# Fitting an antibody to an acidic, aromatic surface

How do you grip a surface that mixes negative charges, aromatic rings and exposed backbone? Charges need water or polar partners, rings favor close packing, and backbone hydrogen bonds demand precise geometry. Our antibody Fv meets all three on a DUF6916 domain-containing protein from Pseudoalteromonas. Every structure and binding effect here is computed, not measured.

Target: MEKFTFENVERTQGSIVKVAGQDGEVELRVSSVDRTKLNGEQWDAFRVLLKGSADEPLEQGIYRLTHDAFSDTELFLSPNSETEYEIYITTQK

Starting antibody: VH: QVQLVQSGAEVKKPGASVKVSCKASGYTFIKSVINWMRQAPGQGLEWMGWIYPKQAAIKYADKFQGRVTFTLDTSISTAYMELSRLRSDDTAVYYCARSKPQGNTPDYWGQGTLVTVSS VL: DVVMTQSPLSLPVTLGQPASISCRSSQSLLGRNGESLLHWYLQKPGQSPQLLIYKASNRFSGVPDRFSGSGSGTDFTLKISRVEAEDVGVYYCMQSRFSPYTFGQGTKLEIK

Here is the predicted structure of the unmutated complex.
């Protein structure tokens, strides 16, 4: 079982993840995976930037993400625009 | 009945930190989002970010990134907001508010916590 | 950031008369399911904000039916069919479609 970790997710840059909610499934491209300023000795913290089509916009909410690099996981997705989304992960070490 | 009860007013000097608590009752704490907002005296409302405990998800508004930390104590259904390196323009009433994860509509608000930053 | 613009900023109203408040967003607030992520709050004097209308037109629990919301996309309206004394306060629209979430400047409703 591969967890949704910085290492596993970083490998997915440039590839497609499937994002499933109550209104069906859309495909988003992993644009970047970056450590956040909170990352350090006490916190494992990163952000995933995702890009999609303006024709299939998603609202903020919980979605199931599917990709070969990690086990299916439900994550809180936050839209910045019609085509750009963020996922923030902060885990205490 | 859903209720959010915040900690009392605080007076701080510039450069200090403040930690505001928000104790929730009347719903399943980990299944809802907690938003944090603030309102400077005589001004409008400003969103600071949210925390969703079930998925270990946190979003900080860019303006506060690096100065704000959201934490939880799920054993007592309490959320915390800590703001560091305080400035006089951080003087505001700070609010917590609950929302459902989908759509993120803050529905029930705490009573507010006045934080005054003065030299 | 999505800019939320309210008008009027000051709204004196005679008791029992209707009131209308406009909110315009700089970007469409429509979600995938056709609902607009636009919400209305009332902040009564000395109180925290309270939710009135969510997703443009849905009244929140306990909100009187004299309050109604309409609009979609970028243009939204809050209406009060008959203003009562308890309706005094500042009304805010708020969008939760895009981060950062943003509020309008507020509309202060007063009884004249």
């Amino acid at each position: 079982m591969e967890k949704f970790t910085f290492e596993n997710v970083e490998r997915t840059q440039g590839s497609i993840v499937k994002v499933a909610g109550q209104d069906g499934e859309v495909e988003l491209r992993v644009s970047s995976v970056d450590r956040t300023k909170l990352n350090g000795e006490q916190w494992d913290a990163f952000r995933v930037l995702l890009k999609g089509s303006a024709d299939e916009p998603l609202e903020q909410g919980i979605y199931r993400l599917t990709h070969d690099a990690f086990s299916d996981t439900e994550l809180f997705l936050s839209p910045n625009s019609e085509t750009e989304y963020e996922i923030y992960i902060t885990t205490q070490k | 009945q859903v209720q959010l009860v915040q900690s009392g007013a605080e007076v701080k000097k510039p450069g200090a930190s403040v930690k505001v608590s928000c104790k929730a009752s009347g719903y399943t704490f980990i299944k809802s989002v907690i938003n944090w907002m603030r309102q400077a005296p005589g001004q409008g409302l400003e969103w600071m970010g949210w925390i969703y405990p079930k998925q270990a998800a946190i979003k900080y508004a860019d303006k506060f990134q690096g100065r704000v930390t959201f934490t939880l104590d799920t054993s007592i259904s309490t959320a915390y907001m800590e703001l560091s390196r305080l400035r006089s323009d951080d003087t505001a009433v700070y609010y917590c508010a609950r929302s459902k994860p989908q759509g993120n509509t803050p529905d029930y608000w705490g009573q507010g916590t006045l934080v005054t930053v003065s030299s | 950031d999505v800019v939320m613009t309210q008008s009027p900023l000051s709204l004196p109203v005679t008791l029992g008369q209707p009131a209308s408040i406009s909110c315009r967003s700089s970007q469409s607030l429509l979600g995938r399911n056709g609902e607009s992520l636009l919400h209305w709050y009332l902040q009564k004097p000395g109180q925290s904000p309270q939710l009135l209308i969510y997703k443009a037109s849905n009244r929140f629990s306990g909100v009187p039916d004299r309050f109604s919301g309409s609009g979609s996309g970028t243009d939204f309206t809050l209406k009060i069919s008959r203003v009562e004394a308890e309706d005094v306060g500042v009304y805010y629209c708020m969008q939760s479609r895009f981060s950062p979430y943003t509020f309008g400047q507020g509309t202060k409703l007063e009884i004249k």

Numbering is sequential along each chain. Initially, VH V33, W50, Y52 and P101 surround target F76, while CDR-H3 and CDR-L3 meet at target Q60. Each candidate modifies the parent sequence, meaning the best design so far.

## VH K59F with VL S28K and F98R

Might this variant be expected to bind more poorly?

Result: Yes, far poorer binding is expected.

VH K59F removes a salt bridge to target E86, and VL F98R removes the ring lying against target P79 through E82. VL S28 only grazes target E82 beforehand. The candidate cannot be placed reliably, so its new contacts are unknown.

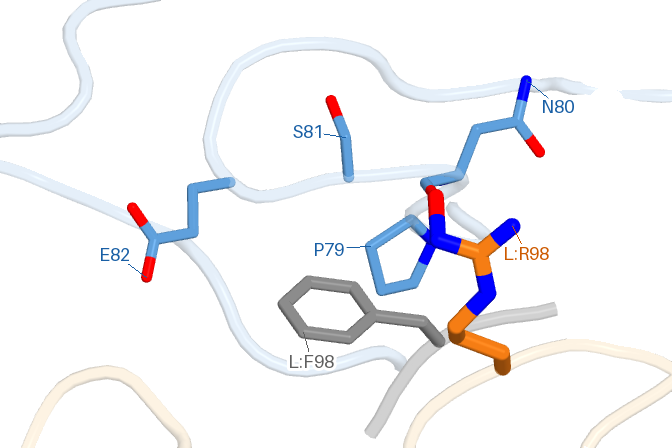
VL F98R beside target P79, N80, S81 and E82, with the old side chain gray, the new one orange and target residues blue. These views use one predicted model apiece and draw its polar contacts as dashes; some don't hold up in repeat predictions, and the text doesn't count them.

## VH A57L and P101I with VL R97I

Is this variant predicted to be the better binder?

Result: No, it is predicted to be far worse.

In the parent sequence, VH P101 rests on target I62 and F76, VL R97 hydrogen-bonds to the target L58 backbone, and VH A57 skims target Y88. Losing proline's rigidity or arginine's bond could hurt, but no dependable pose emerges to tell us.

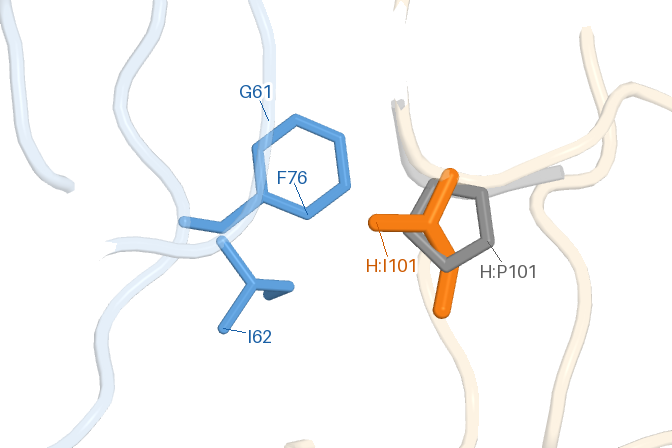
VH P101I with target G61, I62 and F76.

## VL S99G

True or false: VL S99G would boost predicted affinity.

Result: True, predicted affinity goes up.

This CDR-L3 position gives up its backbone hydrogen bond with target P79. Meanwhile, VH W50 gains packing against target Q60 and S78, and VH K59 trades packing on target Y88 for a bond to N80. Glycine's flexibility may let the interface resettle. The substitution is kept.

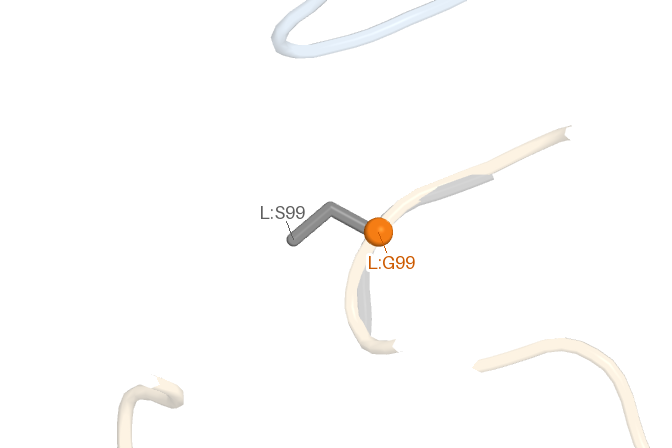
VL S99G, with the old binder overlaid on the new pose.

## VL L37Y

Claim: VL L37Y improves on the parent sequence. Agree or disagree?

Result: Disagree; it is predicted to bind worse.

Both side chains touch target E59 from CDR-L1, so the larger ring finds no new partner. VL G99 recovers its bond with target P79, but VH W50 loses target Q60 and VH K59 loses target N80. Leucine stays.

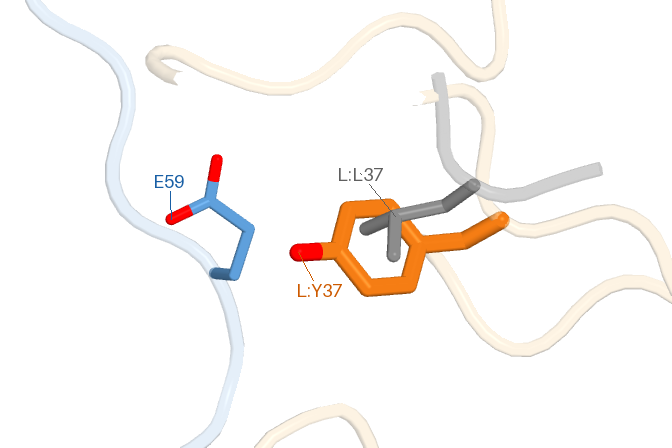
VL L37Y beside target E59.

## VH A56L

What is the predicted effect of VH A56L on binding?

Result: Positive.

Alanine in CDR-H2 scarcely reaches target T90, whereas leucine packs against it. With other contacts unchanged, the added nonpolar surface is the likely benefit. Leucine joins the parent sequence.

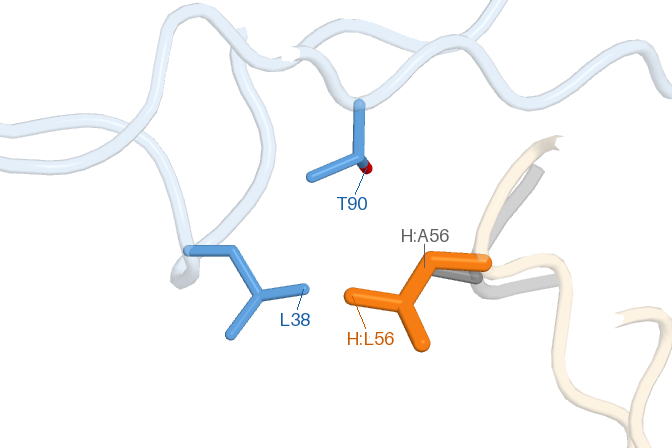
VH A56L with target L38 and T90.

## VH W50G and P101G with VL Y101K

Does this combination leave binding intact?

Result: No, it severely impairs predicted binding.

The glycines strip away VH W50's packing on target Q60, F76 and S78, and VH P101's on target I62 and F76. VL K101 still bonds to target Q60, but the pose shifts and VH Y52 and Q55 also leave target F76. Uncovering that ring plausibly contributes.

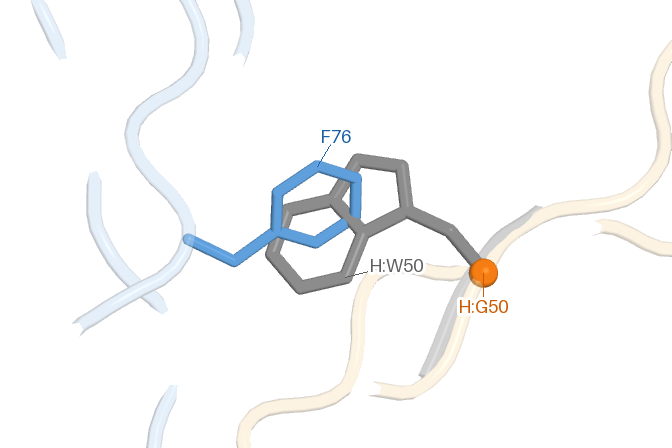
VH W50G near target F76, with the old binder overlaid on the new pose.

## VH W50E

Might VH W50E be expected to weaken binding?

Result: No; predicted binding is similar.

Glutamate loses tryptophan's packing but preserves the hydrogen bond to target Q60. New contacts may compensate: VH A57 meets target F76, and the VH P101 backbone bonds to target Q60. The parent sequence keeps tryptophan, though its ring seems dispensable here.

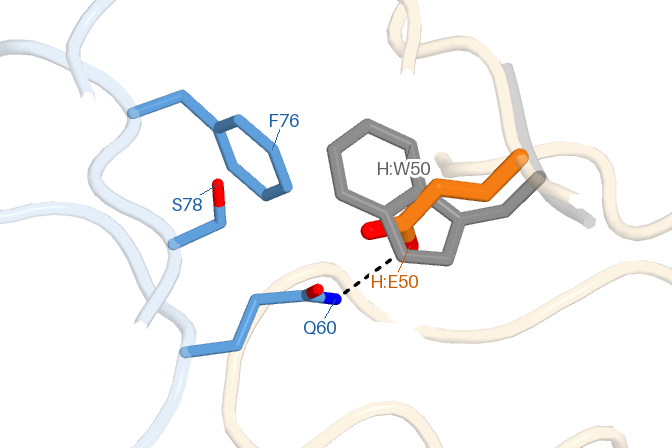
VH W50E with target Q60, F76 and S78.

## VH A57Y and G103S with VL R32N

Is this candidate predicted to bind better?

Result: No, it is predicted to be much worse.

VH Y57 gains broad packing and a hydrogen bond to target E86. However, VH S103 loses the backbone pairing with target Q60, and VL N32 exchanges arginine's bond to target D23 for one to E59. Those changes, including lost positive charge on an acidic surface, may outweigh the new packing.

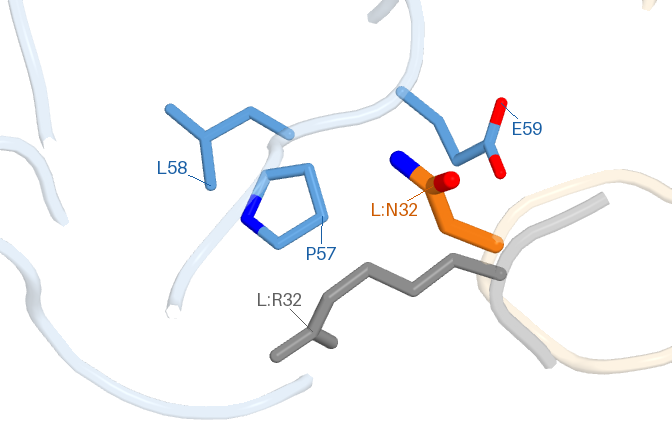
VL R32N near target P57, L58 and E59, with the old binder overlaid on the new pose.

## VH V33I and N104G with VL N33S

True or false: these substitutions would raise affinity.

Result: True, computed affinity rises.

VH I33 keeps CDR-H1 against target F76 with a larger side chain, while VH G104 largely withdraws from target Q60. VL S33 swaps packing on target D23 for a hydrogen bond to E59, and VH L56 gains contact with target W43. All three carry forward, their individual contributions unresolved.

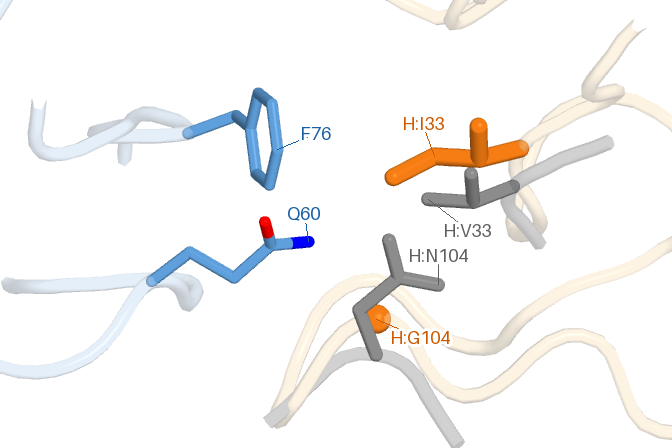
VH V33I and N104G with target Q60 and F76.

## VH Q55H

Claim: VH Q55H makes a better binder. Agree or disagree?

Result: Disagree; modelled binding is worse.

This CDR-H2 glutamine packs against target L75, F76 and I89, bonds to the F76 and Y88 backbone, and pairs its own backbone with target T90. Histidine retains only the L75 contact, probably because its rigid ring cannot reproduce the amide's geometry. Glutamine stays.

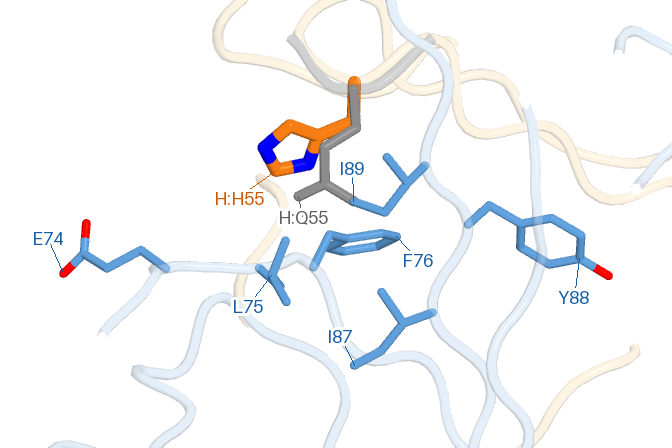
VH Q55H with target L75, F76, Y88, I89 and neighbors.

## VH I33V and L56A with VL S33N

How do these reversions affect predicted binding?

Result: Negatively.

VH V33 still touches target F76. VH A56 holds target T90 but loses W43, and VL N33 bonds to target D23 instead of E59. The decline fits leucine's earlier advantage, although the other reversions may share the blame.

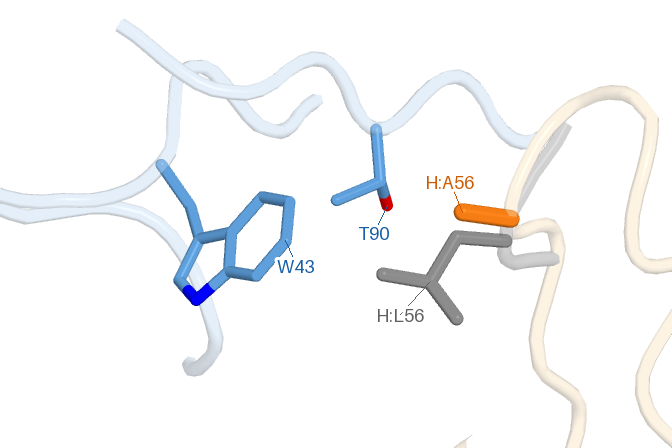
VH L56A with target W43 and T90.

## VH L56F and G103L with VL G31H

Does binding survive these substitutions intact?

Result: No, predicted binding suffers badly.

All three add bulk: VH L56 already meets target W43 and T90, VH G103 pairs with the target Q60 backbone, and VL G31 brushes target E59. Crowding is possible, but the modelled complex is too uncertain to explain the loss.

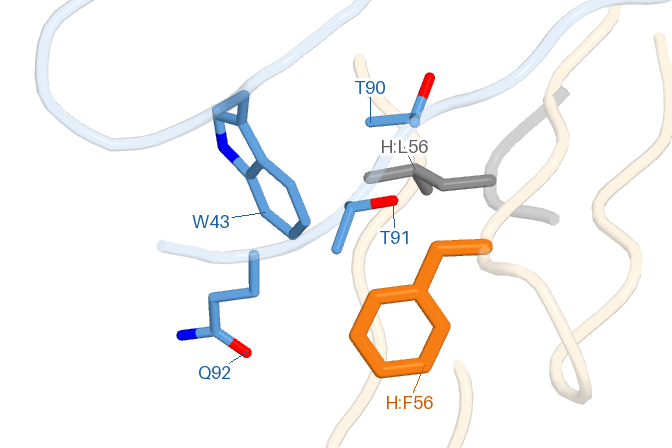
VH L56F with target W43, T90, T91 and Q92.

## VH A57G and G103K with VL E35D

Might we expect this variant to bind more poorly?

Result: No; it is expected to bind better.

VH K103 preserves the backbone pairing with target Q60 and adds packing against E59, where positive charge should be welcome. VH G57 eases away from target Y88 as VH W50 and K59 gain contacts with it. VL D35 brings a negative charge near target E59, a possible cost, and VH L56 loses target W43. The three substitutions enter the parent sequence together, so none earns sole credit.

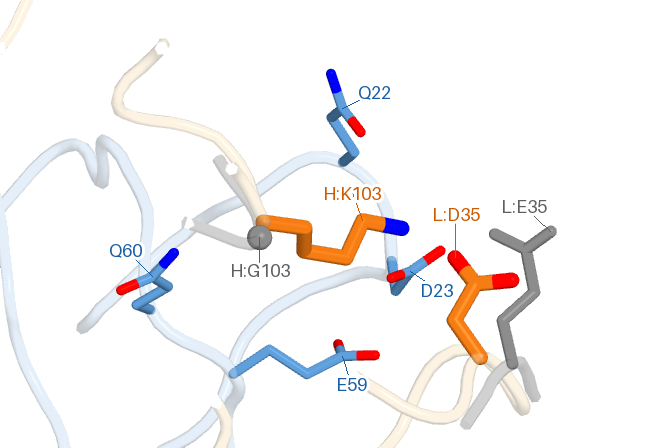
VH G103K and VL E35D with target Q22, D23, E59 and Q60.

## VL F98L

Is the VL F98L variant predicted to be the stronger binder?

Result: No, it is predicted to be far weaker.

Leucine still covers target P79, N80 and S81 but misses E82. VH W50 also loses target Y88, and VH Q55 loses target I89. Hydrophobicity alone seems insufficient at this CDR-L3 position; the ring's reach and flat shape may matter.

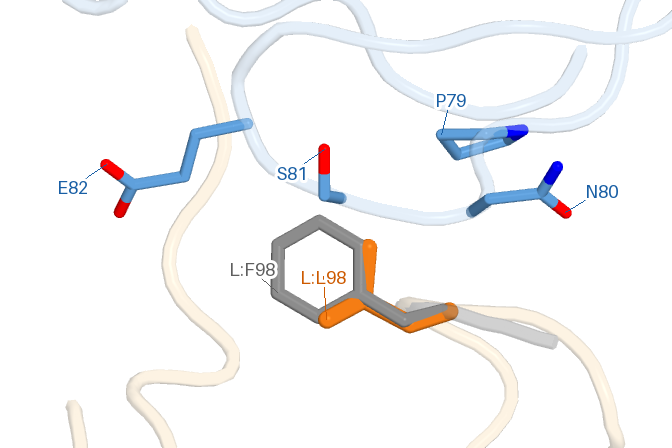
VL F98L with target P79, N80, S81 and E82.

## VH Q55N

True or false: VH Q55N would boost affinity.

Result: False; predicted affinity drops sharply.

Asparagine offers the same amide on a chain one carbon shorter. It bonds to the target E74 backbone and abandons glutamine's whole network. VH K54 gains a salt bridge to target E74, but VH Y52 leaves target F76. Together with the histidine result, this suggests both length and shape count.

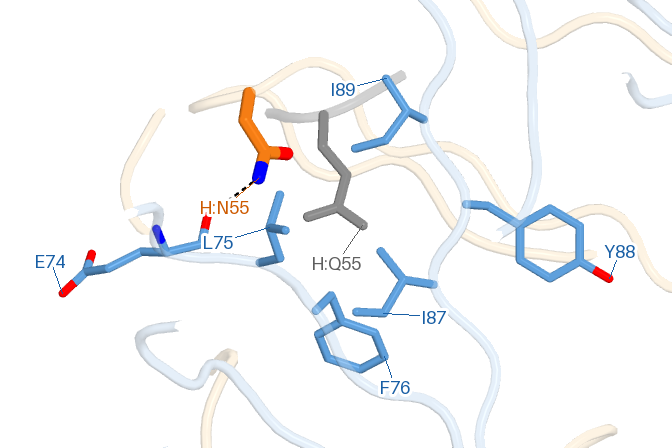
VH Q55N with target E74, F76, Y88 and neighbors.

## VL G99F

Claim: VL G99F outperforms the parent sequence. Agree or disagree?

Result: Disagree; computed binding is far worse.

In the current parent sequence, glycine makes the backbone hydrogen bond with target P79. Phenylalanine replaces it with packing, while VH W50, Y52 and Q55 lose target Y88, I62 and I89, respectively. Bulk here may unsettle distant contacts, consistent with glycine also beating serine.

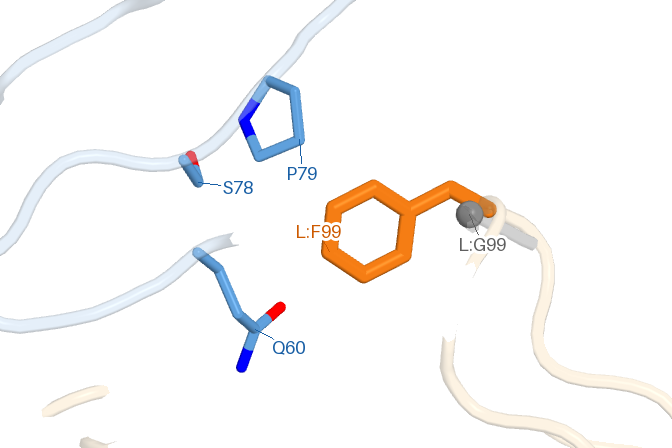
VL G99F near target Q60, S78 and P79, with the old binder overlaid on the new pose.

## What this target wants

The best design carries VH V33I, A56L, A57G, G103K and N104G, plus VL N33S, E35D and S99G. It is predicted to bind far better than the starting antibody, with a confidently modelled interface.

Final antibody: VH: QVQLVQSGAEVKKPGASVKVSCKASGYTFIKSIINWMRQAPGQGLEWMGWIYPKQLGIKYADKFQGRVTFTLDTSISTAYMELSRLRSDDTAVYYCARSKPQKGTPDYWGQGTLVTVSS VL: DVVMTQSPLSLPVTLGQPASISCRSSQSLLGRSGDSLLHWYLQKPGQSPQLLIYKASNRFSGVPDRFSGSGSGTDFTLKISRVEAEDVGVYYCMQSRFGPYTFGQGTKLEIK

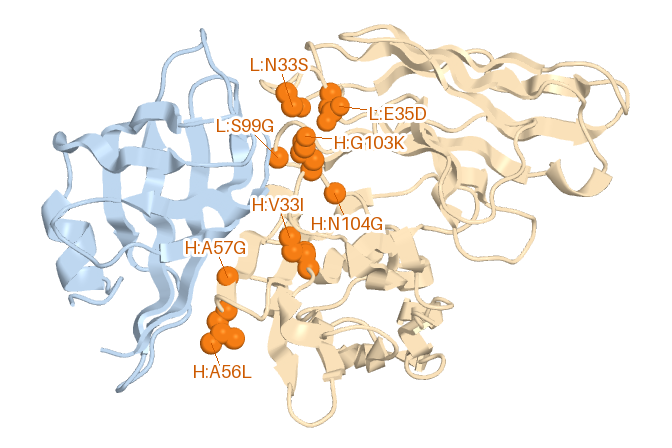
The final complex, with the target pale blue, the binder pale orange and side chains that differ from the start as orange spheres.

The predictions favor nonpolar cover for target F76, supplied by VH I33, W50, Y52 and P101, although position 50 tolerates glutamate in an earlier parent sequence. They favor glutamine at VH 55 to reach the target's strand backbone, and leucine over alanine at VH 56 beside target T90. Along target P79 through E82, they prefer VL F98's ring followed by a small, flexible G99.

Around target E59 and Q60, the favored design offers hydrogen bonds from VL S33, VL Y101 and the CDR-H3 backbone. VH K103 and VL R32 bring positive charge to this acidic region, while VH K59 pairs with target E86; none of these charges is tested alone.

The predictions argue against shortening VH Q55 or swapping its amide for histidine's ring, replacing VL F98 with leucine, putting aromatic bulk at VL 37 or 99, and stripping several side chains from around target F76 at once. A larger residue seems to pay only when the surrounding contacts survive.